Biochemist: The target is an HTH merR-type domain-containing protein from unclassified Candidatus Pelagibacter, possibly just one domain of it: MNKKKKAFKTVGEVCQILGLIDNTTGRNKTYLLRFWEKKFKQAKCSVVYNGRRYYSDDNIKVLHTIKSLLNDEGLTLNKVKMLLNEKKTKTEVDSKNDKYINHEQLKKIKKIISEIKNIL

The starting binder is a nanobody, numbered sequentially along its chain: QVKLEESGGGSVQAGGSLRLSCAASGHIFGFFYMGWFRQVPGKEREGVARINLFLGTTWYADSVRDRFTISQDNAKNTVYLQMNSLKLEDTAIYYCTLSNTGNLTNGSGYLVWGQGTQVTVSS

Backbone model:
Amino acid sequence: MNKKKKAFKTVGEVCQILGLIDNTTGRNKTYLLRFWEKKFKQAKCSVVYNGRRYYSDDNIKVLHTIKSLLNDEGLTLNKVKMLLNEKKTKTEVDSKNDKYINHEQLKKIKKIISEIKNIL
Amino acid sequence: QVKLEESGGGSVQAGGSLRLSCAASGHIFGFFYMGWFRQVPGKEREGVARINLFLGTTWYADSVRDRFTISQDNAKNTVYLQMNSLKLEDTAIYYCTLSNTGNLTNGSGYLVWGQGTQVTVSS
């Protein structure tokens, strides 16, 4: 039987995997994971054991997507929330708030959101 | 441990094209970014292009936007940098990188560098 605890990741391990690390101190930005959990229902862990959160590979894929949409693509919290909650693969975006997203980026984002819908 | 093997560098006249390749060996998941930095001797390294291996989204430095295209072949664990309309200022050593951060200059996360490949653009 697999070691269940080693198959899941702790908050600190998730921060390392996602590169959520303070450049000045080298410490894990664990507060970001808690903040995202509050803002996005999809940013959850799979198991809580003795007050500690444990994340599956699917949980981490969702967190990586959130991080990338916010940090790499420059989307607002509200836009990311809308994209994650959208029931269909085609995503409509507010053109005023998304003027920095080109057509090619938007197509890639819609495809990727569609691919992770099954784990959301 | 992941290793990066770069290829495709060389000499070309201004206006020409080159295609760089970077093959990653070892265990890679779609939670990483791959891309290129370049360095002119005596100057700081600068980011050129980056791709999110999971999402497929890309980033380019302003100086190369619309001339360079980064792409991936997940079946071969390989990324490519298609460099078109090359200019004298593109002459540099190009380093493939793999990182778990999007800024590629941040040393506080996981970061792997290739050995570098020379690109020389002549008039």
């Amino acid at each position: 039987m697999n070691k269940k605890k080693k198959a899941f990741k702790t908050v600190g391990e998730v921060c390392q995997i996602l590169g959520l690390i303070d450049n000045t101190t080298g410490r894990n930005k664990t507060y970001l994971l808690r903040f995202w959990e509050k803002k996005f229902k999809q940013a959850k862990c799979s198991v809580v054991y003795n007050g500690r959160r444990y994340y599956s590979d699917d949980n981490i894929k969702v967190l990586h997507t959130i991080k990338s949409l916010l940090n790499d693509e420059g989307l607002t919290l509200n836009k990311v929330k809308m994209l994650l909650n959208e029931k269909k693969t085609k995503t409509e975006v507010d053109s005023k708030n998304d003027k920095y997203i080109n057509h090619e980026q938007l197509k890639k984002i819609k495809k990727i959101i569609s691919e992770i819908k099954n784990i959301l | 441990q992941v290793k990066l093997e770069e290829s495709g560098g060389g000499s070309v006249q201004a206006g020409g094209s080159l295609r760089l390749s970077c093959a990653a060996s070892g265990h890679i998941f779609g939670f990483f970014y791959m891309g290129w930095f370049r360095q002119v001797p005596g100057k700081e390294r600068e980011g050129v292009a980056r791709i999110n291996l999971f999402l497929g989204t890309t980033w380019y430095a302003d100086s190369v936007r619309d001339r360079f295209t980064i792409s991936q072949d997940n079946a071969k664990n390989t990324v490519y940098l298609q460099m078109n309309s090359l200019k004298l200022e593109d002459t540099a050593i190009y380093y493939c990188t793999l990182s778990n951060t999007g800024n590629l200059t941040n040393g506080s996360g996981y970061l792997v560098w290739g050995q570098g490949t020379q690109v020389t653009v002549s008039s």

How does it sit?

Structural biologist: All three CDRs reach the target. In CDR1, F31 rests against target I17, I60, K61 and H64, while Y33 lies on H64 and D72 and hydrogen-bonds to S68 and D72. In CDR2, N52 hydrogen-bonds to target H64 and S68, F54 meets K61, H64 and I116, and L55 meets I112. CDR3 lies along target Q16, G19 and N23, with N100 also bonding to K67. These structures and every effect on binding come from computation, not measurement.

Biochemist: What does N52K do in CDR2?

Structural biologist: It is predicted to bind far worse. N52 loses its hydrogen bonds to target H64 and S68, and the nanobody adopts a different pose, with the lysine forming a salt bridge to target E73. A long, charged side chain probably cannot fit where the compact amide does.

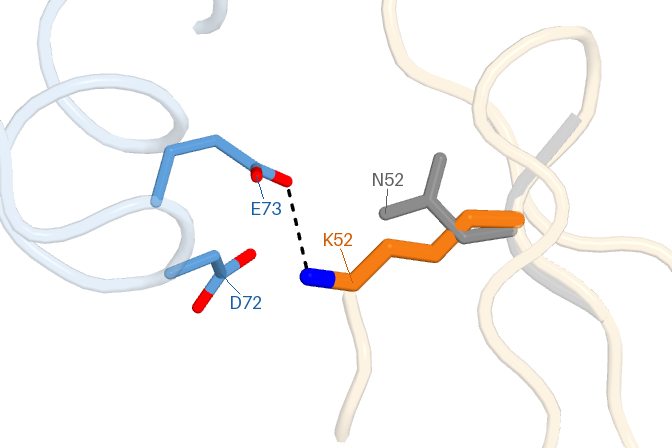
N52K near target D72 and E73, with the old binder laid onto the new pose, the old side chain gray, the new one orange and target residues blue. Here and below, any dashes link polar atoms that lie close in one sampled model; the discussion ignores those that don't recur across predictions.

Biochemist: And L55I+N103D+N106E?

Structural biologist: Computed binding drops sharply, and the mutant has no reliable placement. In the parent, L55 leans on target I112, N106 hydrogen-bonds to target N23, and N103 has no lasting contact. Altered branching at 55 or two new negative charges in CDR3 could be responsible, but the swaps cannot be separated.

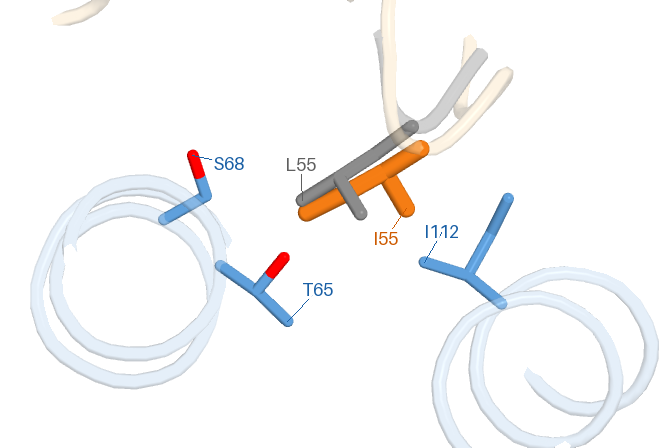
L55I with target T65, S68 and I112.

Biochemist: What about T57Y in CDR2?

Structural biologist: That is predicted to destabilize the complex greatly. Binder T57 only grazes target E73 and K108, yet with tyrosine no convincing pose emerges. There may be too little room for a ring.

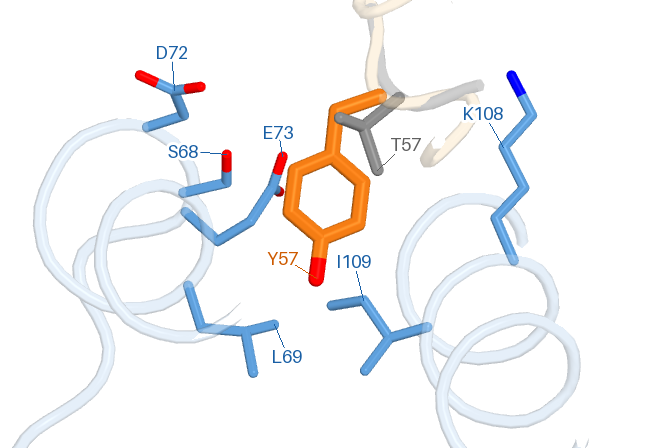
T57Y laid onto the parent's pose, near target S68, D72, E73 and K108.

Biochemist: How does T58G+T101L+G102S fare?

Structural biologist: Predicted binding is much worse, with the docking left uncertain. In the parent, T101 sits against target G19, while T58 brushes target K108 and G102 brushes K67 and D72. Adding bulk to CDR3 while removing a CDR2 side chain could distort either loop.

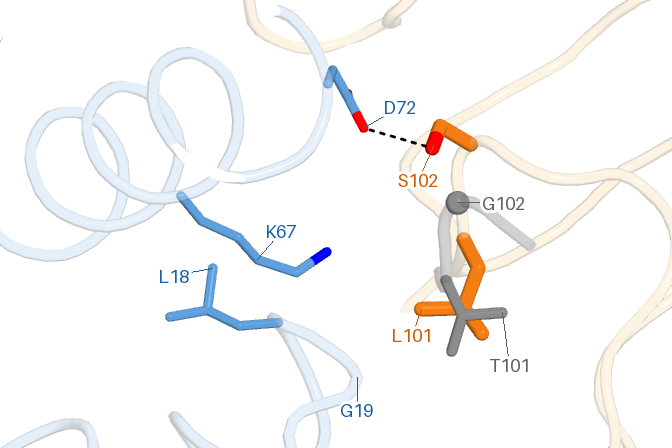
T101L and G102S beside target L18, G19, K67 and D72.

Biochemist: Next is Y33G+L55N+T57Q.

Structural biologist: Computed binding falls steeply, again without a dependable pose. Glycine removes the ring and hydroxyl that Y33 offers target H64, S68 and D72. Asparagine puts a polar group where L55 meets target I112, and glutamine lengthens the lightly engaged T57. Any of these might contribute.

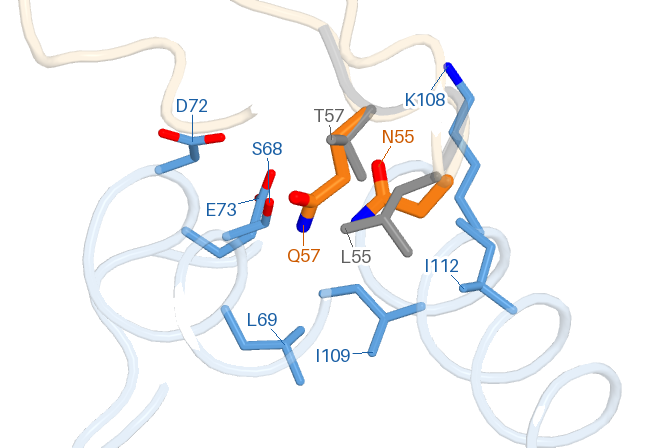
L55N and T57Q laid onto the parent's pose, near target S68, E73, K108 and I112.

Biochemist: And T58W by itself?

Structural biologist: This mutant is predicted to bind better and becomes the parent. Where threonine hardly reaches target K108, tryptophan lies against target N102, E104, Q105 and K108, and its backbone hydrogen-bonds to Q105. The broad indole probably suits the carbon-rich stems of those polar side chains. Binder T57 also gains target Q105 and I109, while F54 trades I116 for I112.

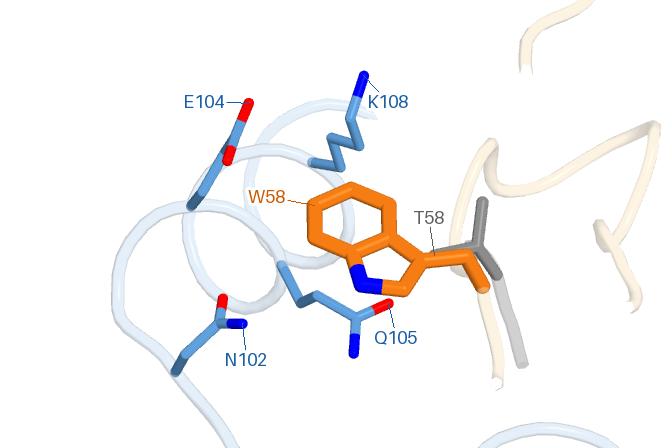
T58W with target N102, E104, Q105 and K108.

Biochemist: What happens with S108E in CDR3?

Structural biologist: Computed binding goes down. In this parent, the serine touches target I21 and its backbone hydrogen-bonds to N23. Glutamate merely rests against N23. A salt bridge appears between binder R50 and target D72, but apparently does not make up for the lost fit.

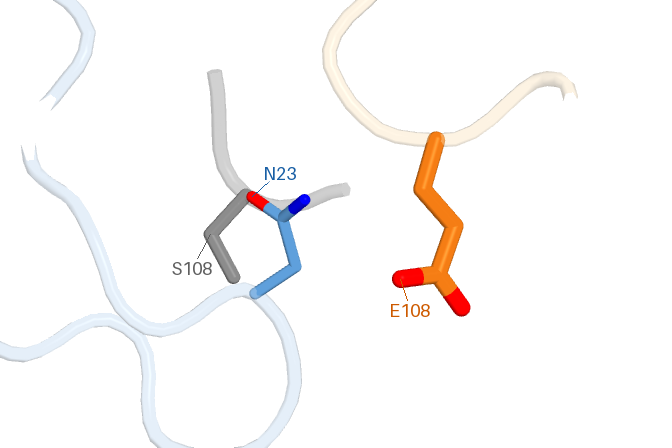
S108E beside target N23, with the old binder laid onto the new pose.

Biochemist: How about N100Y, also in CDR3?

Structural biologist: It is predicted to bind much worse. N100 hydrogen-bonds to the backbone of target Q16, nestles against L18 and G19, and bonds to K67 through its own backbone. With tyrosine, the nanobody cannot be placed with confidence. The larger ring may be hard to accommodate in this parent.

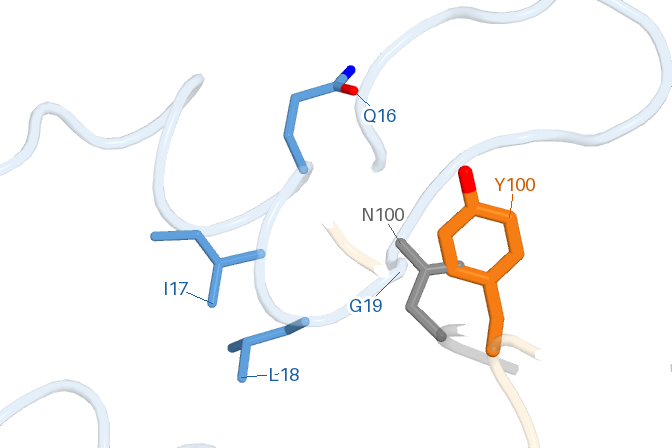
N100Y with target Q16, I17, L18 and G19.

Biochemist: And Y33R?

Structural biologist: The swap is predicted to destabilize the complex severely, leaving no trustworthy pose. Arginine could in principle pair with target D72, but it gives up the aromatic ring lying on target H64 and the hydroxyl that bonds to S68 and D72. Shape seems to matter more here than opposite charge.

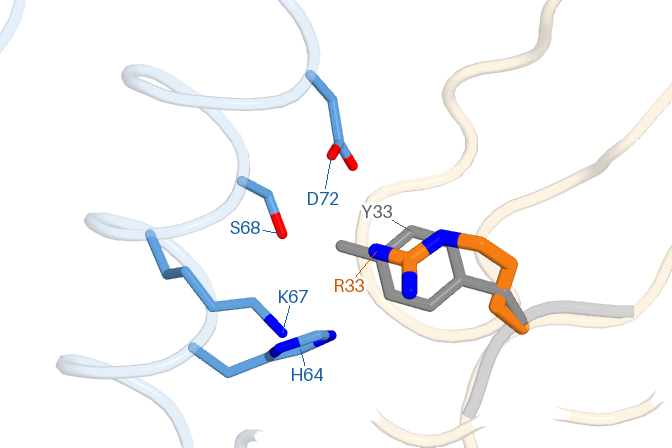
Y33R laid onto the parent's pose, among target H64, K67, S68 and D72.

Biochemist: What does F31L do in CDR1?

Structural biologist: Computed binding goes up, and the swap is kept. Leucine holds none of phenylalanine's contacts with target I17, I60, K61 and H64 steadily. Instead, binder F29 reaches target D57 and I60, and F32 reaches H64, though N100 loses target L18. The smaller residue may let the loop present its neighboring rings more favorably.

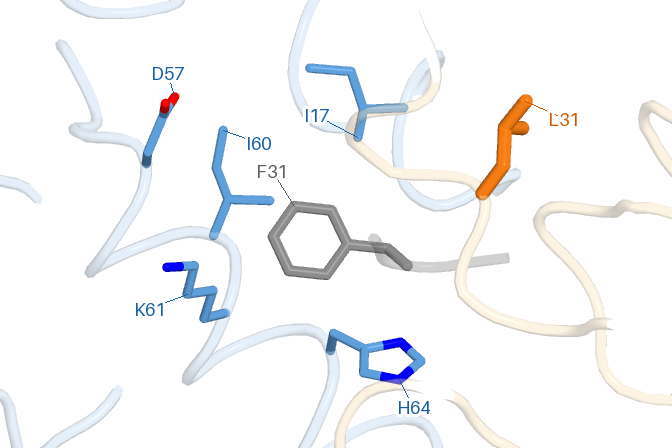
F31L near target I17, D57, I60, K61 and H64.

Biochemist: What about N100Y on this parent?

Structural biologist: Predicted binding is again far worse. The asparagine now hydrogen-bonds to the backbones of target Q16 and I17, and still bonds to K67. Tyrosine yields no settled arrangement, which suggests that the small amide fits this version of the interface better.

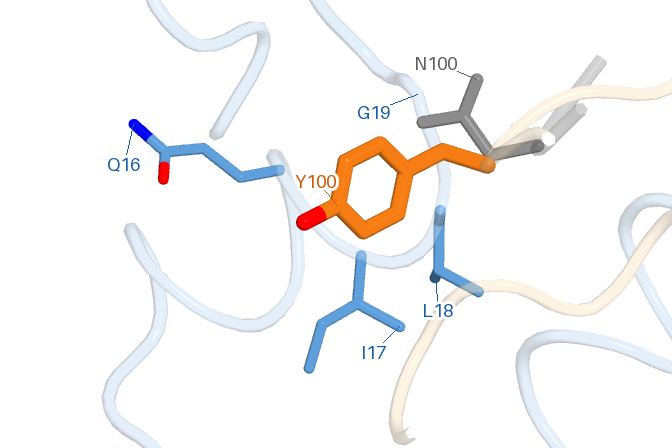
N100Y beside target Q16, I17, L18 and G19.

Biochemist: And N103R in CDR3?

Structural biologist: Computed binding goes down a long way. Binder N103 has no persistent contact, and arginine only skims target N71, while binder N100 loses its bond to the backbone of target I17. The loop may be disturbed, but these small changes do not explain so large a drop.

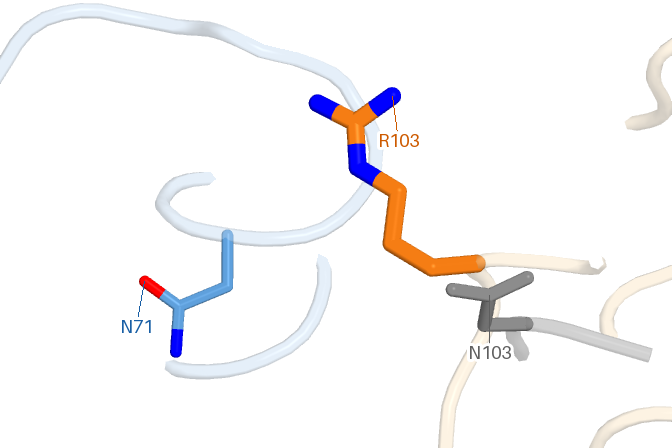
N103R near target N71.

Biochemist: How does G30F+R50N+L104G fare?

Structural biologist: It is predicted to stabilize the complex, and all three swaps carry forward. Glycine 30 scarcely meets target I17, whereas phenylalanine covers I17, D57 and I60, displacing binder F29 from the latter two. That largely nonpolar patch plausibly suits a ring. R50N gives up a faint contact with target D72, and binder position 104 has no steady contact either way. The pose shifts, bringing F54 and L55 onto target E115 and L55 onto H64, while Y33 loses its bond to S68. No single swap can take the credit.

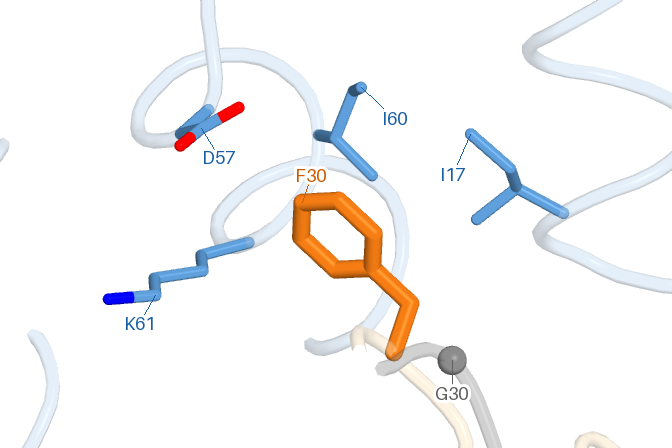
G30F with target I17, D57, I60 and K61.

Biochemist: What about F54W in CDR2?

Structural biologist: That mutant is predicted to bind far worse. F54 spans target K61, E115 and I116, while tryptophan keeps K61 and meets H64 in place of the other two. Binder L55 also loses target T65, though N100 regains a backbone bond to K67. The indole is probably too large to bridge the helices in the same way.

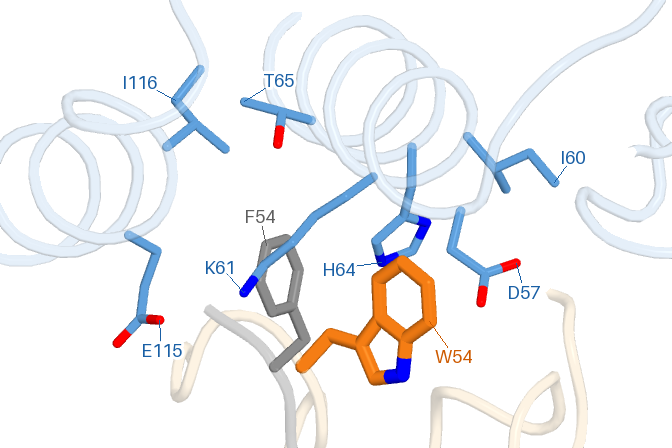
F54W among target K61, H64, T65, E115 and I116.

Biochemist: Next is F30G+W58T+N100T.

Structural biologist: Computed binding falls heavily. Without the ring at 30, binder F29 returns to target D57 and I60. Threonine 58 keeps a backbone bond to target K108 but loses tryptophan's packing on E104 and K108 and its hydrogen bond to E104. The salt bridge from framework R65 to target E104 goes too. Threonine 100 only brushes target Q16 and I17, without asparagine's bonds. With three sites weakened together, the blame cannot be divided.

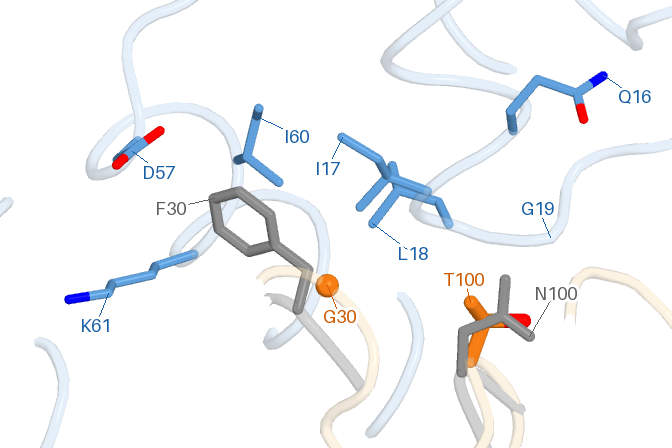
N100T and F30G near target Q16, I17, G19, D57 and I60.

Biochemist: And N52H?

Structural biologist: It is predicted to destabilize the complex substantially. N52 hydrogen-bonds to target H64, but histidine makes only glancing contact, and binder L55 loses H64 as well. As with lysine, a larger side chain seems unable to reproduce the amide's geometry.

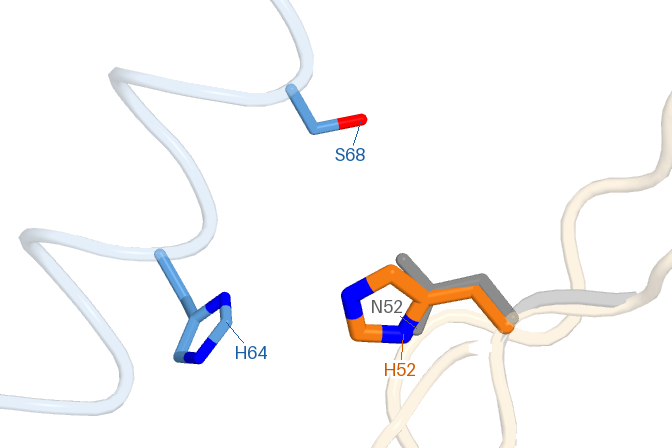
N52H with target H64 and S68.

Biochemist: What about N52H+T57E+W58Y?

Structural biologist: Predicted binding is much worse, and no clear pose is found. Besides replacing N52, this puts a charge where T57 rests on target K108 and I112, and shrinks the ring on target E104 and K108. Since N52H alone already causes a large drop, we learn little about the other two.

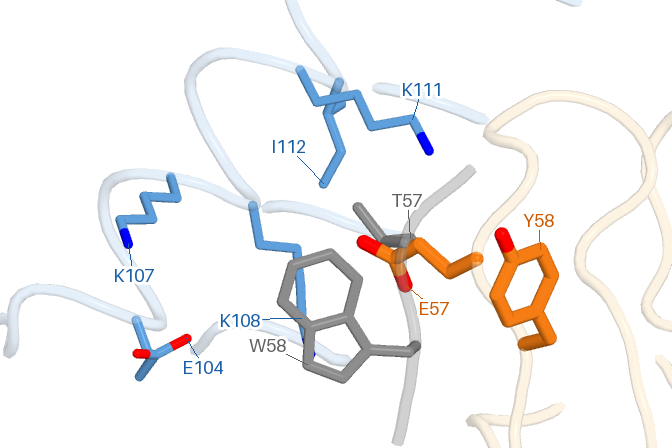
T57E and W58Y near target E104, K108, K111 and I112.

Biochemist: And N100Y on the current parent?

Structural biologist: Computed binding is about unchanged, so the parent stays. Tyrosine keeps the hydrogen bond to the backbone of target Q16, loses the one to I17, lies against L18 and G19, and bonds to K67 through its backbone. Binder F30 leaves its patch, while L31 gains target I60 and H64, and F54 gains H64. Perhaps this parent can rearrange to admit a ring where the earlier two cannot.

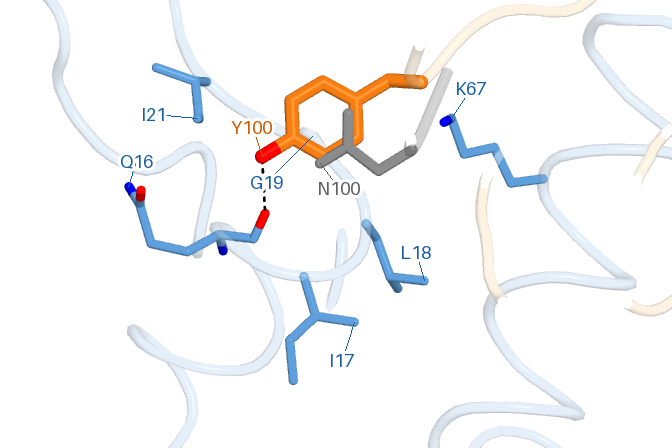
N100Y among target Q16, I17, L18, G19, I21 and K67.

Biochemist: Which design comes out best overall?

Structural biologist: The one carrying G30F+F31L+R50N+T58W+L104G, which has a confidently modelled interface and is predicted to bind far better than the start: QVKLEESGGGSVQAGGSLRLSCAASGHIFFLFYMGWFRQVPGKEREGVANINLFLGTWWYADSVRDRFTISQDNAKNTVYLQMNSLKLEDTAIYYCTLSNTGNGTNGSGYLVWGQGTQVTVSS

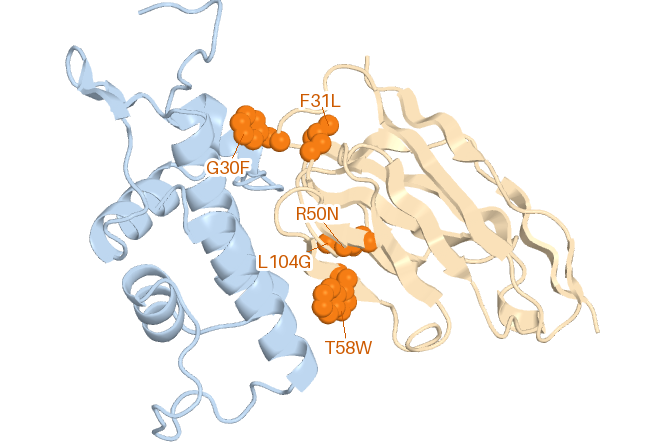
The whole final complex, with the target pale blue, the binder pale orange and side chains that differ from the start as orange spheres.

Biochemist: So what does this target want from a binder?

Structural biologist: The predictions favor aromatic and nonpolar side chains spread over its helices, with a few well-placed hydrogen bonds. In CDR1, F30 covers target I17, D57 and I60, although neighboring residues can cover part of that patch, and leucine is preferred to phenylalanine at 31. Target H64 is central, contacted by binder F32, Y33, N52 and L55, with Y33 also bonding to target D72.

In CDR2, the predictions favor a compact amide at 52, phenylalanine at 54 against target K61, E115 and I116, and a small residue at 57. L55 supplies nonpolar contact with target I112. Tryptophan at 58 covers target E104 and K108, supported by framework R65 pairing with E104. In CDR3, asparagine at 100 bonds to the backbone of target Q16 and I17, and tyrosine at best matches it.

They disfavor extra bulk at binder 52, 54 and 57, arginine at 33 or 103, and glutamate at 108, even where the swap brings a new salt bridge.